# Substitutions in a nanobody designed against a Gcp-like protein

The target is a Gcp-like domain-containing protein from Peptostreptococcaceae.

Target sequence: MNILAIDTSSSSMSVCVMSEGVIKGEINLNNGLVHSTTLMPCIEDLFKVINFDKKTLDMIAVCVGPGSFTGIRIGVATANAMSMAFNIPVVSVITLDALAMNFLYFDGIIISTVDAQRDNFYVGVYKSDGNRVVPVRENEIMSDEELTEYILSLKDKVILSGDAVESVNVNGCIFPNTANNFIRTSNVAVIGEIIGAKDKNFANPVYMRKSQAEIVYEQKHKDIE

Starting nanobody, numbered sequentially along the chain: QVQLVETGGGLVQAGGSLRLSCAASGNISGAIQLGWYRQAPGKQRELVAAIVDGAGPIYADSVQGRFTISRDNAKNAVYLQMNSLTPEDTAVYFCNALLIDEEDPERDVDYWGQGTQVTVSS

In silico complex, binder last:
């Protein structure tokens, strides 16, 4: 099975081709490309470098968030357009799950974080069973203070990954090195293969945060009935 | 509210060229995706080409190398340059814009034009 995996849901961009369970190539860029560089040229360059025939694609796996609204929209729209153009299915992958997969062999609590602006983070909390990361609670938004208090409440060993490592400093918490602290589309491809695509299924964005305009609208129209 | 109007369709001989234009009544500069779709008689509507903001153009395999999608934000327009046309390209061509819903920013809304007929004679 030939899988193209895409992530633009955070501050970086990643694309990967997996063929028959082998990672053929992966490009990871963290230089602002989500805001200024087109995703398709990066995909085309990857296909060229690994000598991959795009006509042999079977599936696209894409991170759907939570994360950057603009980044999610770019990745999802690209995946769905390619799905229609090549007549292949799309599998939605939760962004926090993909980051947590970097720590599959960690014996303890795995916490994935993605910047949610205004000193808040999208937070996922997992344990590994050796094959998958398994959520131990629902994904939610936490401030850096709330996340700190949550980590201190845990008796297990904790690894904290993602964007919160820059601002959350908890004694006894384990932090990954730089090489293991970003979303890899090689993991997106693996998760996507495990989930498996259904016929004519398209990706839909996951937004957990209400926009400022939405918050204002709801406050203005509170108790309208 | 966005209205899309396609122009530039018509009758052309095989091997010829056409340029389709799509004018928008509302601002499409913030669109997530701008695209061209086509529907031949008795067939389902299919994607021809798309521009995703922040990602480069995507083409259906059947038109790759022959068609070029472009946009002009100053004119609030999208174009499809069609070269080396064949009778299999005969269809109604529709302009599409995918925009963020103004009332619910967690939703996307597709806008469609009414279509323009392209007929390629042998």
């Amino acid at each position: 099975m030939n899988i193209l995996a895409i992530d633009t849901s955070s501050s970086s961009m990643s694309v990967c081709v997996m063929s028959e369970g082998v990672i053929k190539g992966e490009i990871n860029l963290n230089n602002g490309l989500v805001h200024s560089t087109t995703l398709m040229p990066c995909i085309e360059d990857l296909f060229k470098v690994i000598n991959f025939d795009k006509k042999t694609l079977d599936m696209i796996a894409v991170c759907v968030g939570p994360g950057s609204f603009t980044g999610i929209r770019i990745g999802v729209a690209t995946a769905n357009a390619m799905s229609m153009a090549f007549n292949i299915p799309v599998v939605s992958v939760i962004t926090l799950d993909a980051l947590a997969m970097n720590f599959l062999y960690f014996d303890g609590i795995i916490i994935s974080t993605v910047d949610a602006q205004r000193d808040n983070f999208y937070v996922g909390v997992y344990k590994s069973d050796g094959n998958r990361v398994v959520p131990v609670r629902e994904n939610e938004i936490m401030s850096d203070e709330e996340l700190t208090e949550y980590i201190l409440s845990l008796k297990d060993k904790v690894i904290l990954s993602g964007d919160a490592v820059e601002s959350v400093n908890v004694n006894g918490c384990i932090f990954p090195n730089t090489a293991n602290n970003f979303i890899r589309t090689s993991n997106v491809a693996v998760i996507g293969e495990i989930i498996g695509a259904k016929d004519k299924n398209f990706a839909n964005p996951v937004y957990m945060r209400k926009s400022q305009a939405e918050i204002v609208y709801e406050q203005k129209h509170k108790d309208i009935e | 509210q966005v209205q899309l109007v396609e122009t530039g369709g018509g009758l052309v001989q095989a091997g010829g060229s056409l340029r389709l234009s799509c004018a928008a009544s509302g601002n499409i500069s913030g669109a997530i995706q701008l695209g061209w779709y086509r529907q031949a008689p008795g067939k389902q509507r299919e994607l021809v080409a798309a521009i995703v903001d922040g990602a480069g153009p995507i083409y259906a395999d059947s038109v790759q190398g022959r068609f070029t999608i472009s946009r002009d934000n100053a004119k609030n327009a999208v174009y499809l340059q069609m070269n080396s046309l064949t009778p299999e390209d005969t269809a109604v061509y529709f302009c599409n814009a995918l925009l963020i819903d103004e009332e619910d920013p967690e939703r996307d809304v597709d806008y469609w034009g009414q279509g323009t007929q392209v007929t390629v004679s042998s």

All structures and outcomes here are computed predictions, not laboratory measurements.

The first mutant puts two tryptophans into the nanobody's CDR2 loop, V52W and I58W. Val52 rests against the target's Ala77, and Ile58 against its Met40, Thr78, Ala81 and Met82. Predicted affinity decreases sharply, and the starting design remains the running best. No reliable pose emerges, but two bulky rings are probably more than this patch can accommodate.

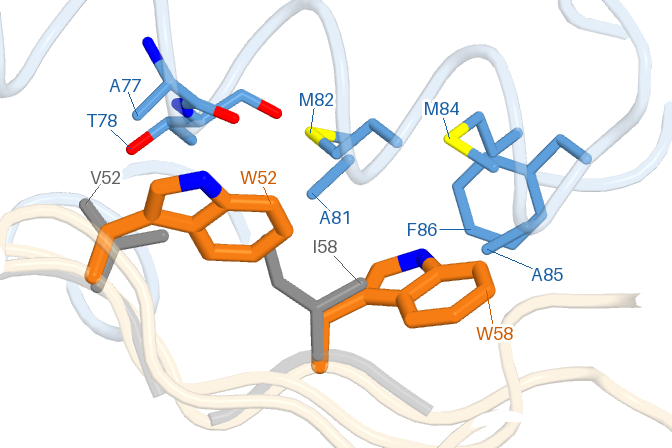
V52W and I58W overlaid on the earlier pose, with old side chains in gray, new ones in orange, and target residues such as Ala77, Ala81 and Met82 in blue. In every panel, a dashed line is a polar contact in that particular model; the discussion ignores those that don't recur across predictions.

Next, I32Y in CDR1 is paired with G54Q in CDR2. Ile32 lies against the target's Arg73, while Gly54 grazes its Thr37, Thr38, Leu39 and Ile74. This mutant ranks lower and is dropped. Both substitutions add bulk, but the pose is too uncertain to show whether crowding is responsible.

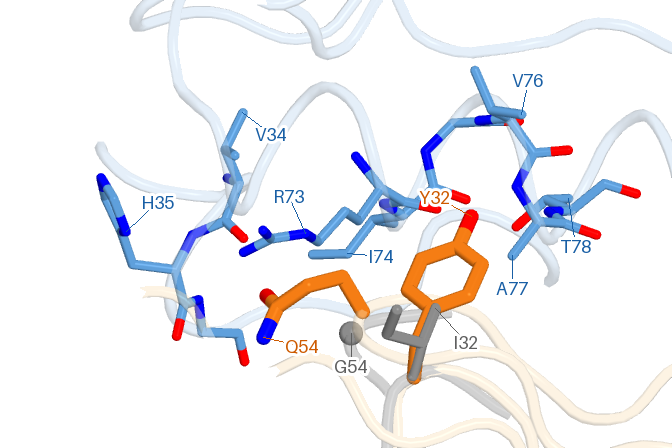
I32Y and G54Q overlaid on the earlier pose, near target residues Ser36, Arg73 and Ile74.

E102P replaces a CDR3 glutamate that has no consistent contact with the target. The mutant comes out ahead in the prediction and becomes the running best. Pro102 makes no steady contact either, but its loop neighbors change partners: Glu106 reaches the target's Phe69, and Asp108 forms a salt bridge with the target's Arg73. The nanobody's Asp104 and Pro105 also part from the target's Glu214, separating two negative charges. Proline restricts the backbone, so it may favor a loop shape that fits better.

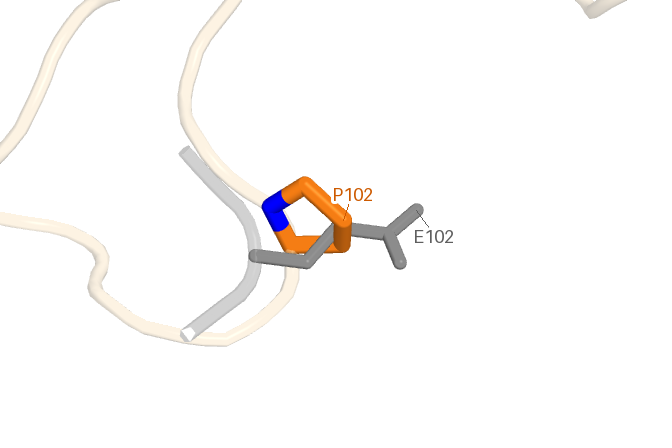
E102P, with no target residue close enough to be drawn.

P57T and P105D each remove a proline. Pro57 in CDR2 brushes the target's Met40, and Pro105 in CDR3 hydrogen-bonds through its backbone to the target's Arg73. Predicted affinity increases, and both substitutions carry forward. Thr57 and Asp105 make the same contacts as the prolines, so the contacts neither explain the gain nor show which substitution earns it.

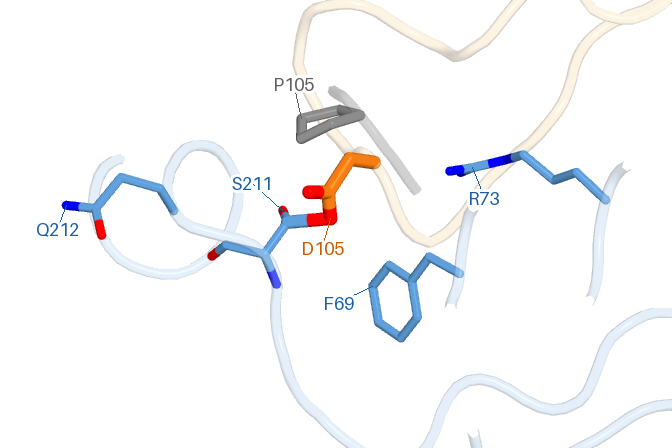
P105D with target residues Phe69, Arg73, Ser211 and Gln212.

I32L reshapes the CDR1 side chain beside the target's Arg73, while G56F adds a ring where CDR2 lightly touches the target's Met40. The pair underperforms badly in silico and is discarded. There is no trustworthy pose to inspect. Altered branching, added bulk or the loss of glycine's backbone freedom could each contribute.

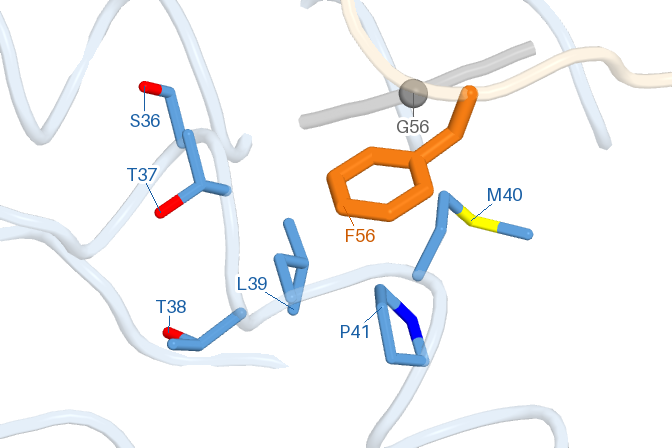
G56F beside the target stretch from Ser36 to Pro41.

Another mutant combines Q33M and E106Y. Gln33 in CDR1 skims the target's Ala77 and Ala81, and Glu106 in CDR3 lies against its Phe69, Tyr207 and Arg209. This design ranks higher and takes over as the running best. Met33 settles against the target's Ala81, and Tyr106 keeps the glutamate's partners. The nanobody's Asp104 gains a salt bridge to the target's Arg209, and Asp108 now leans on the target's Tyr207. Methionine plausibly suits the nonpolar helix face, and tyrosine its aromatic neighbors, though neither is tested alone.

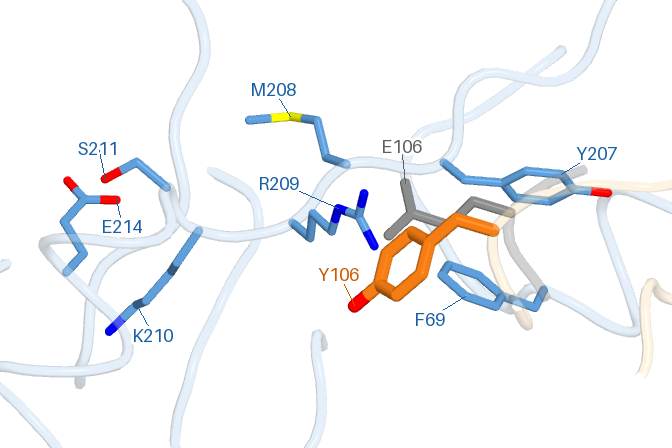
E106Y among target residues Phe69, Tyr207 and Arg209.

G54R and Y59L alter CDR2 residues with only glancing contacts: Gly54 with the target's Thr37, Thr38 and Ile74, and Tyr59 with its Ala85 and Phe86. Predicted affinity is essentially unchanged, and neither is kept. Arg54 meets the target's Ser36 and forms a hydrogen bond between its own backbone and that of the target's Thr37, while Leu59 stays peripheral. The added contacts may be worth little, or a cost elsewhere may cancel them.

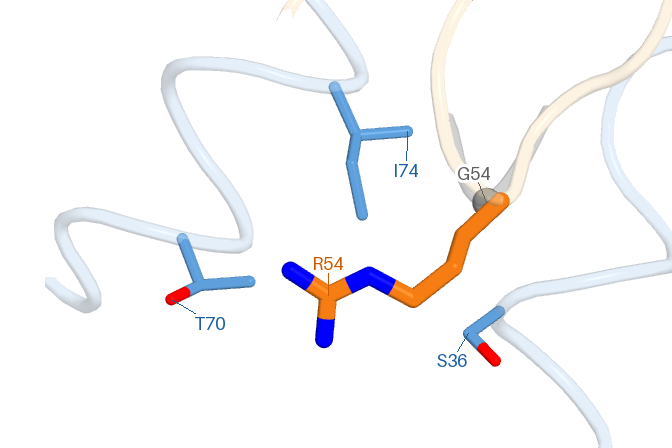
G54R with target residues Ser36, Thr70 and Ile74.

In CDR3, Y106N comes with D108G. Tyr106 sits among the target's Phe69, Tyr207 and Arg209. Asp108 has a salt bridge to the target's Arg73, and both touches and hydrogen-bonds to its Tyr207. The mutant falls far behind in the prediction and is set aside. Asn106 retains only the Tyr207 contact, and Gly108 has no steady partner. Losing aromatic packing and a charge pair together probably explains the drop.

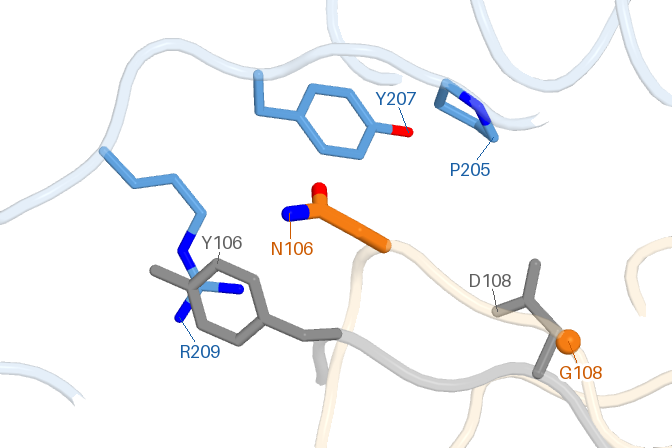
Y106N and D108G near target residues Pro205, Tyr207 and Arg209, with the old nanobody overlaid on the new pose.

I100Q changes a CDR3 isoleucine that rests on the target's Arg73. The substitution is expected to hurt, so isoleucine stays. Gln100 still touches the arginine, which suggests that the kind of contact matters. Arginine has a hydrocarbon stem below its charged tip, and a nonpolar side chain may cover it better than an amide does.

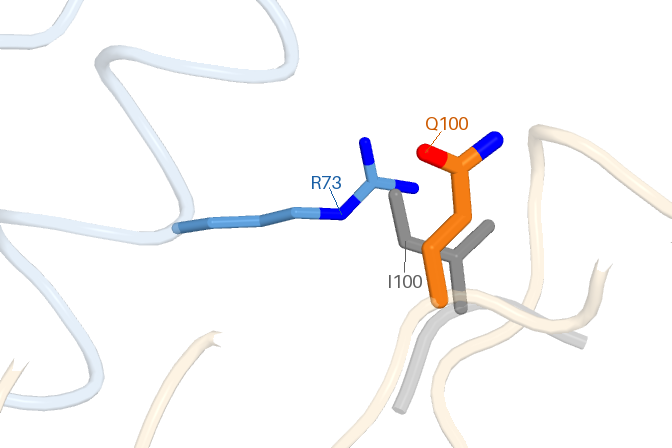
I100Q beside the target's Arg73.

I32E and Y106K introduce charges where Ile32 meets the target's Arg73 and Tyr106 meets its Phe69, Tyr207 and Arg209. The mutant ranks far lower, leaving the running best in place. The pose shifts, and Glu32 lies against the target's Ala77 instead of pairing with Arg73. Lys106 touches the target's Tyr207, hydrogen-bonds to its Arg209 backbone and forms a salt bridge with its Glu214. However, the nanobody's Asp104 and Asp108 lose their salt bridges, and Asp108 its hydrogen bond. The new interactions apparently cannot repay those losses.

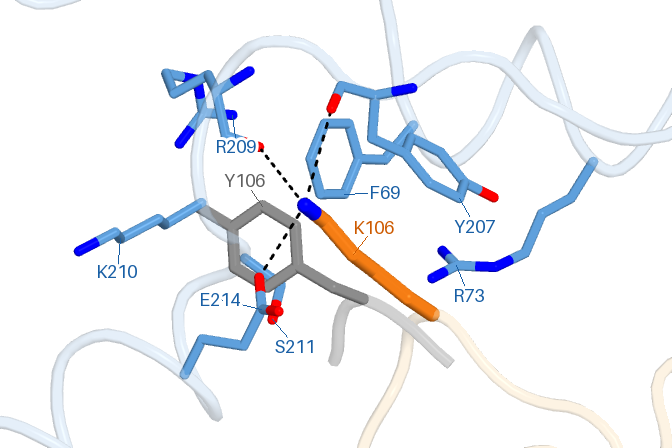
Y106K with target residues Phe69, Tyr207, Arg209 and Glu214.

I32L now appears alone, swapping the isoleucine against the target's Arg73 for its isomer. Predicted affinity decreases steeply, and the substitution is rejected. Leu32 still reaches Arg73, though the nanobody's Asp108 no longer presses against the target's Tyr207. So small a contact change hardly explains the drop, but isoleucine's branching near the backbone may be important. This substitution could also have been enough to sink the earlier pairing with G56F.

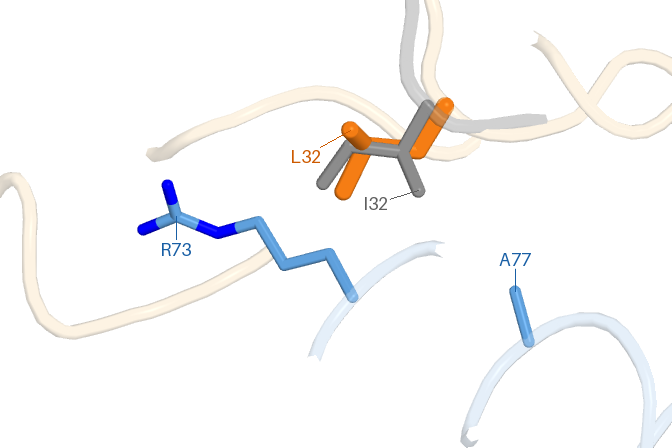
I32L with target residues Arg73 and Ala77.

V52L adds one carbon to the CDR2 side chain facing the target's Ala77. It underperforms by a wide margin in silico, and valine stays. Although larger, Leu52 only grazes the target's Met40, Ala77 and Thr78. Valine's compact shape seems to sit against this helix in a way a longer chain cannot.

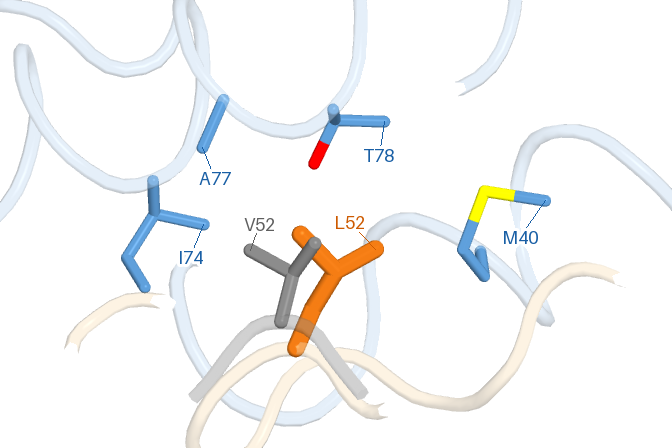
V52L with target residues Met40, Ile74, Ala77 and Thr78.

V52Q and I58Y revisit the CDR2 pair that covers the target's Met40, Ala77, Thr78, Ala81 and Met82. Together they are expected to hurt greatly, and neither carries forward. Gln52 hydrogen-bonds to the target's Thr78, Tyr58 trades the target's Thr78 and Ala81 for Ala85 and Phe86, and the nanobody's Met33 picks up the target's Ala77. A backbone hydrogen bond between the nanobody's Ala55 and the target's Met40 disappears, suggesting that the larger side chains unseat the loop.

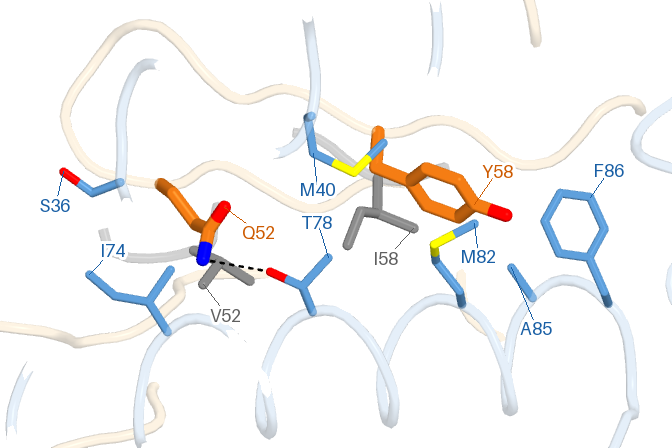
V52Q and I58Y with target residues Met40, Thr78, Met82, Ala85 and Phe86.

I32Y and Y106T add a ring at the CDR1 contact with the target's Arg73 and remove one from the CDR3 contact with its Phe69, Tyr207 and Arg209. The mutant comes out far behind in the prediction and is not kept. Without a dependable pose the cause is unclear, though every mutant that replaces Ile32 ranks lower.

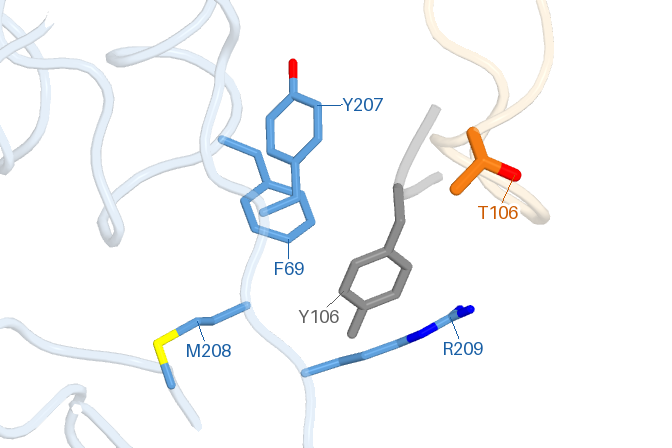
Y106T overlaid on the earlier pose, near target residues Phe69, Tyr207 and Arg209.

The overall best design carries Q33M, P57T, E102P, P105D and E106Y. It ranks far higher than the start, and its interface is predicted with confidence.

Final nanobody: QVQLVETGGGLVQAGGSLRLSCAASGNISGAIMLGWYRQAPGKQRELVAAIVDGAGTIYADSVQGRFTISRDNAKNAVYLQMNSLTPEDTAVYFCNALLIDPEDDYRDVDYWGQGTQVTVSS

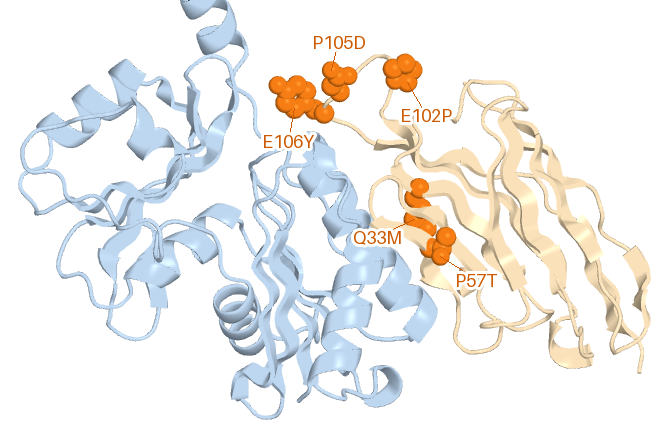
The whole final complex, with the target in pale blue, the nanobody in pale orange and side chains that differ from the start as orange spheres.

Along the target's helix from Ala77 to Ala85, the predictions favor a largely nonpolar nanobody surface: compact Val52 and Ile58, joined by Met33 and the framework's Tyr37 and Leu47. Nearby, the nanobody's Ala55 hydrogen-bonds to the backbone of the target's Met40. Around the target's Arg73, they favor isoleucines at nanobody positions 32 and 100, a backbone hydrogen bond from position 105 and an acidic side chain at 108. The target's Phe69, Tyr207 and Arg209 appear best served by aromatic Tyr106 and acidic Asp104, with Pro102 perhaps shaping their loop.

The predictions argue against replacing the nanobody's Ile32, even with leucine, enlarging Val52 alone or together with Ile58, making position 100 polar, or stripping away Tyr106 and Asp108 together. On this target, they favor preserving close fit and existing charge pairs over adding a new polar bond at their expense.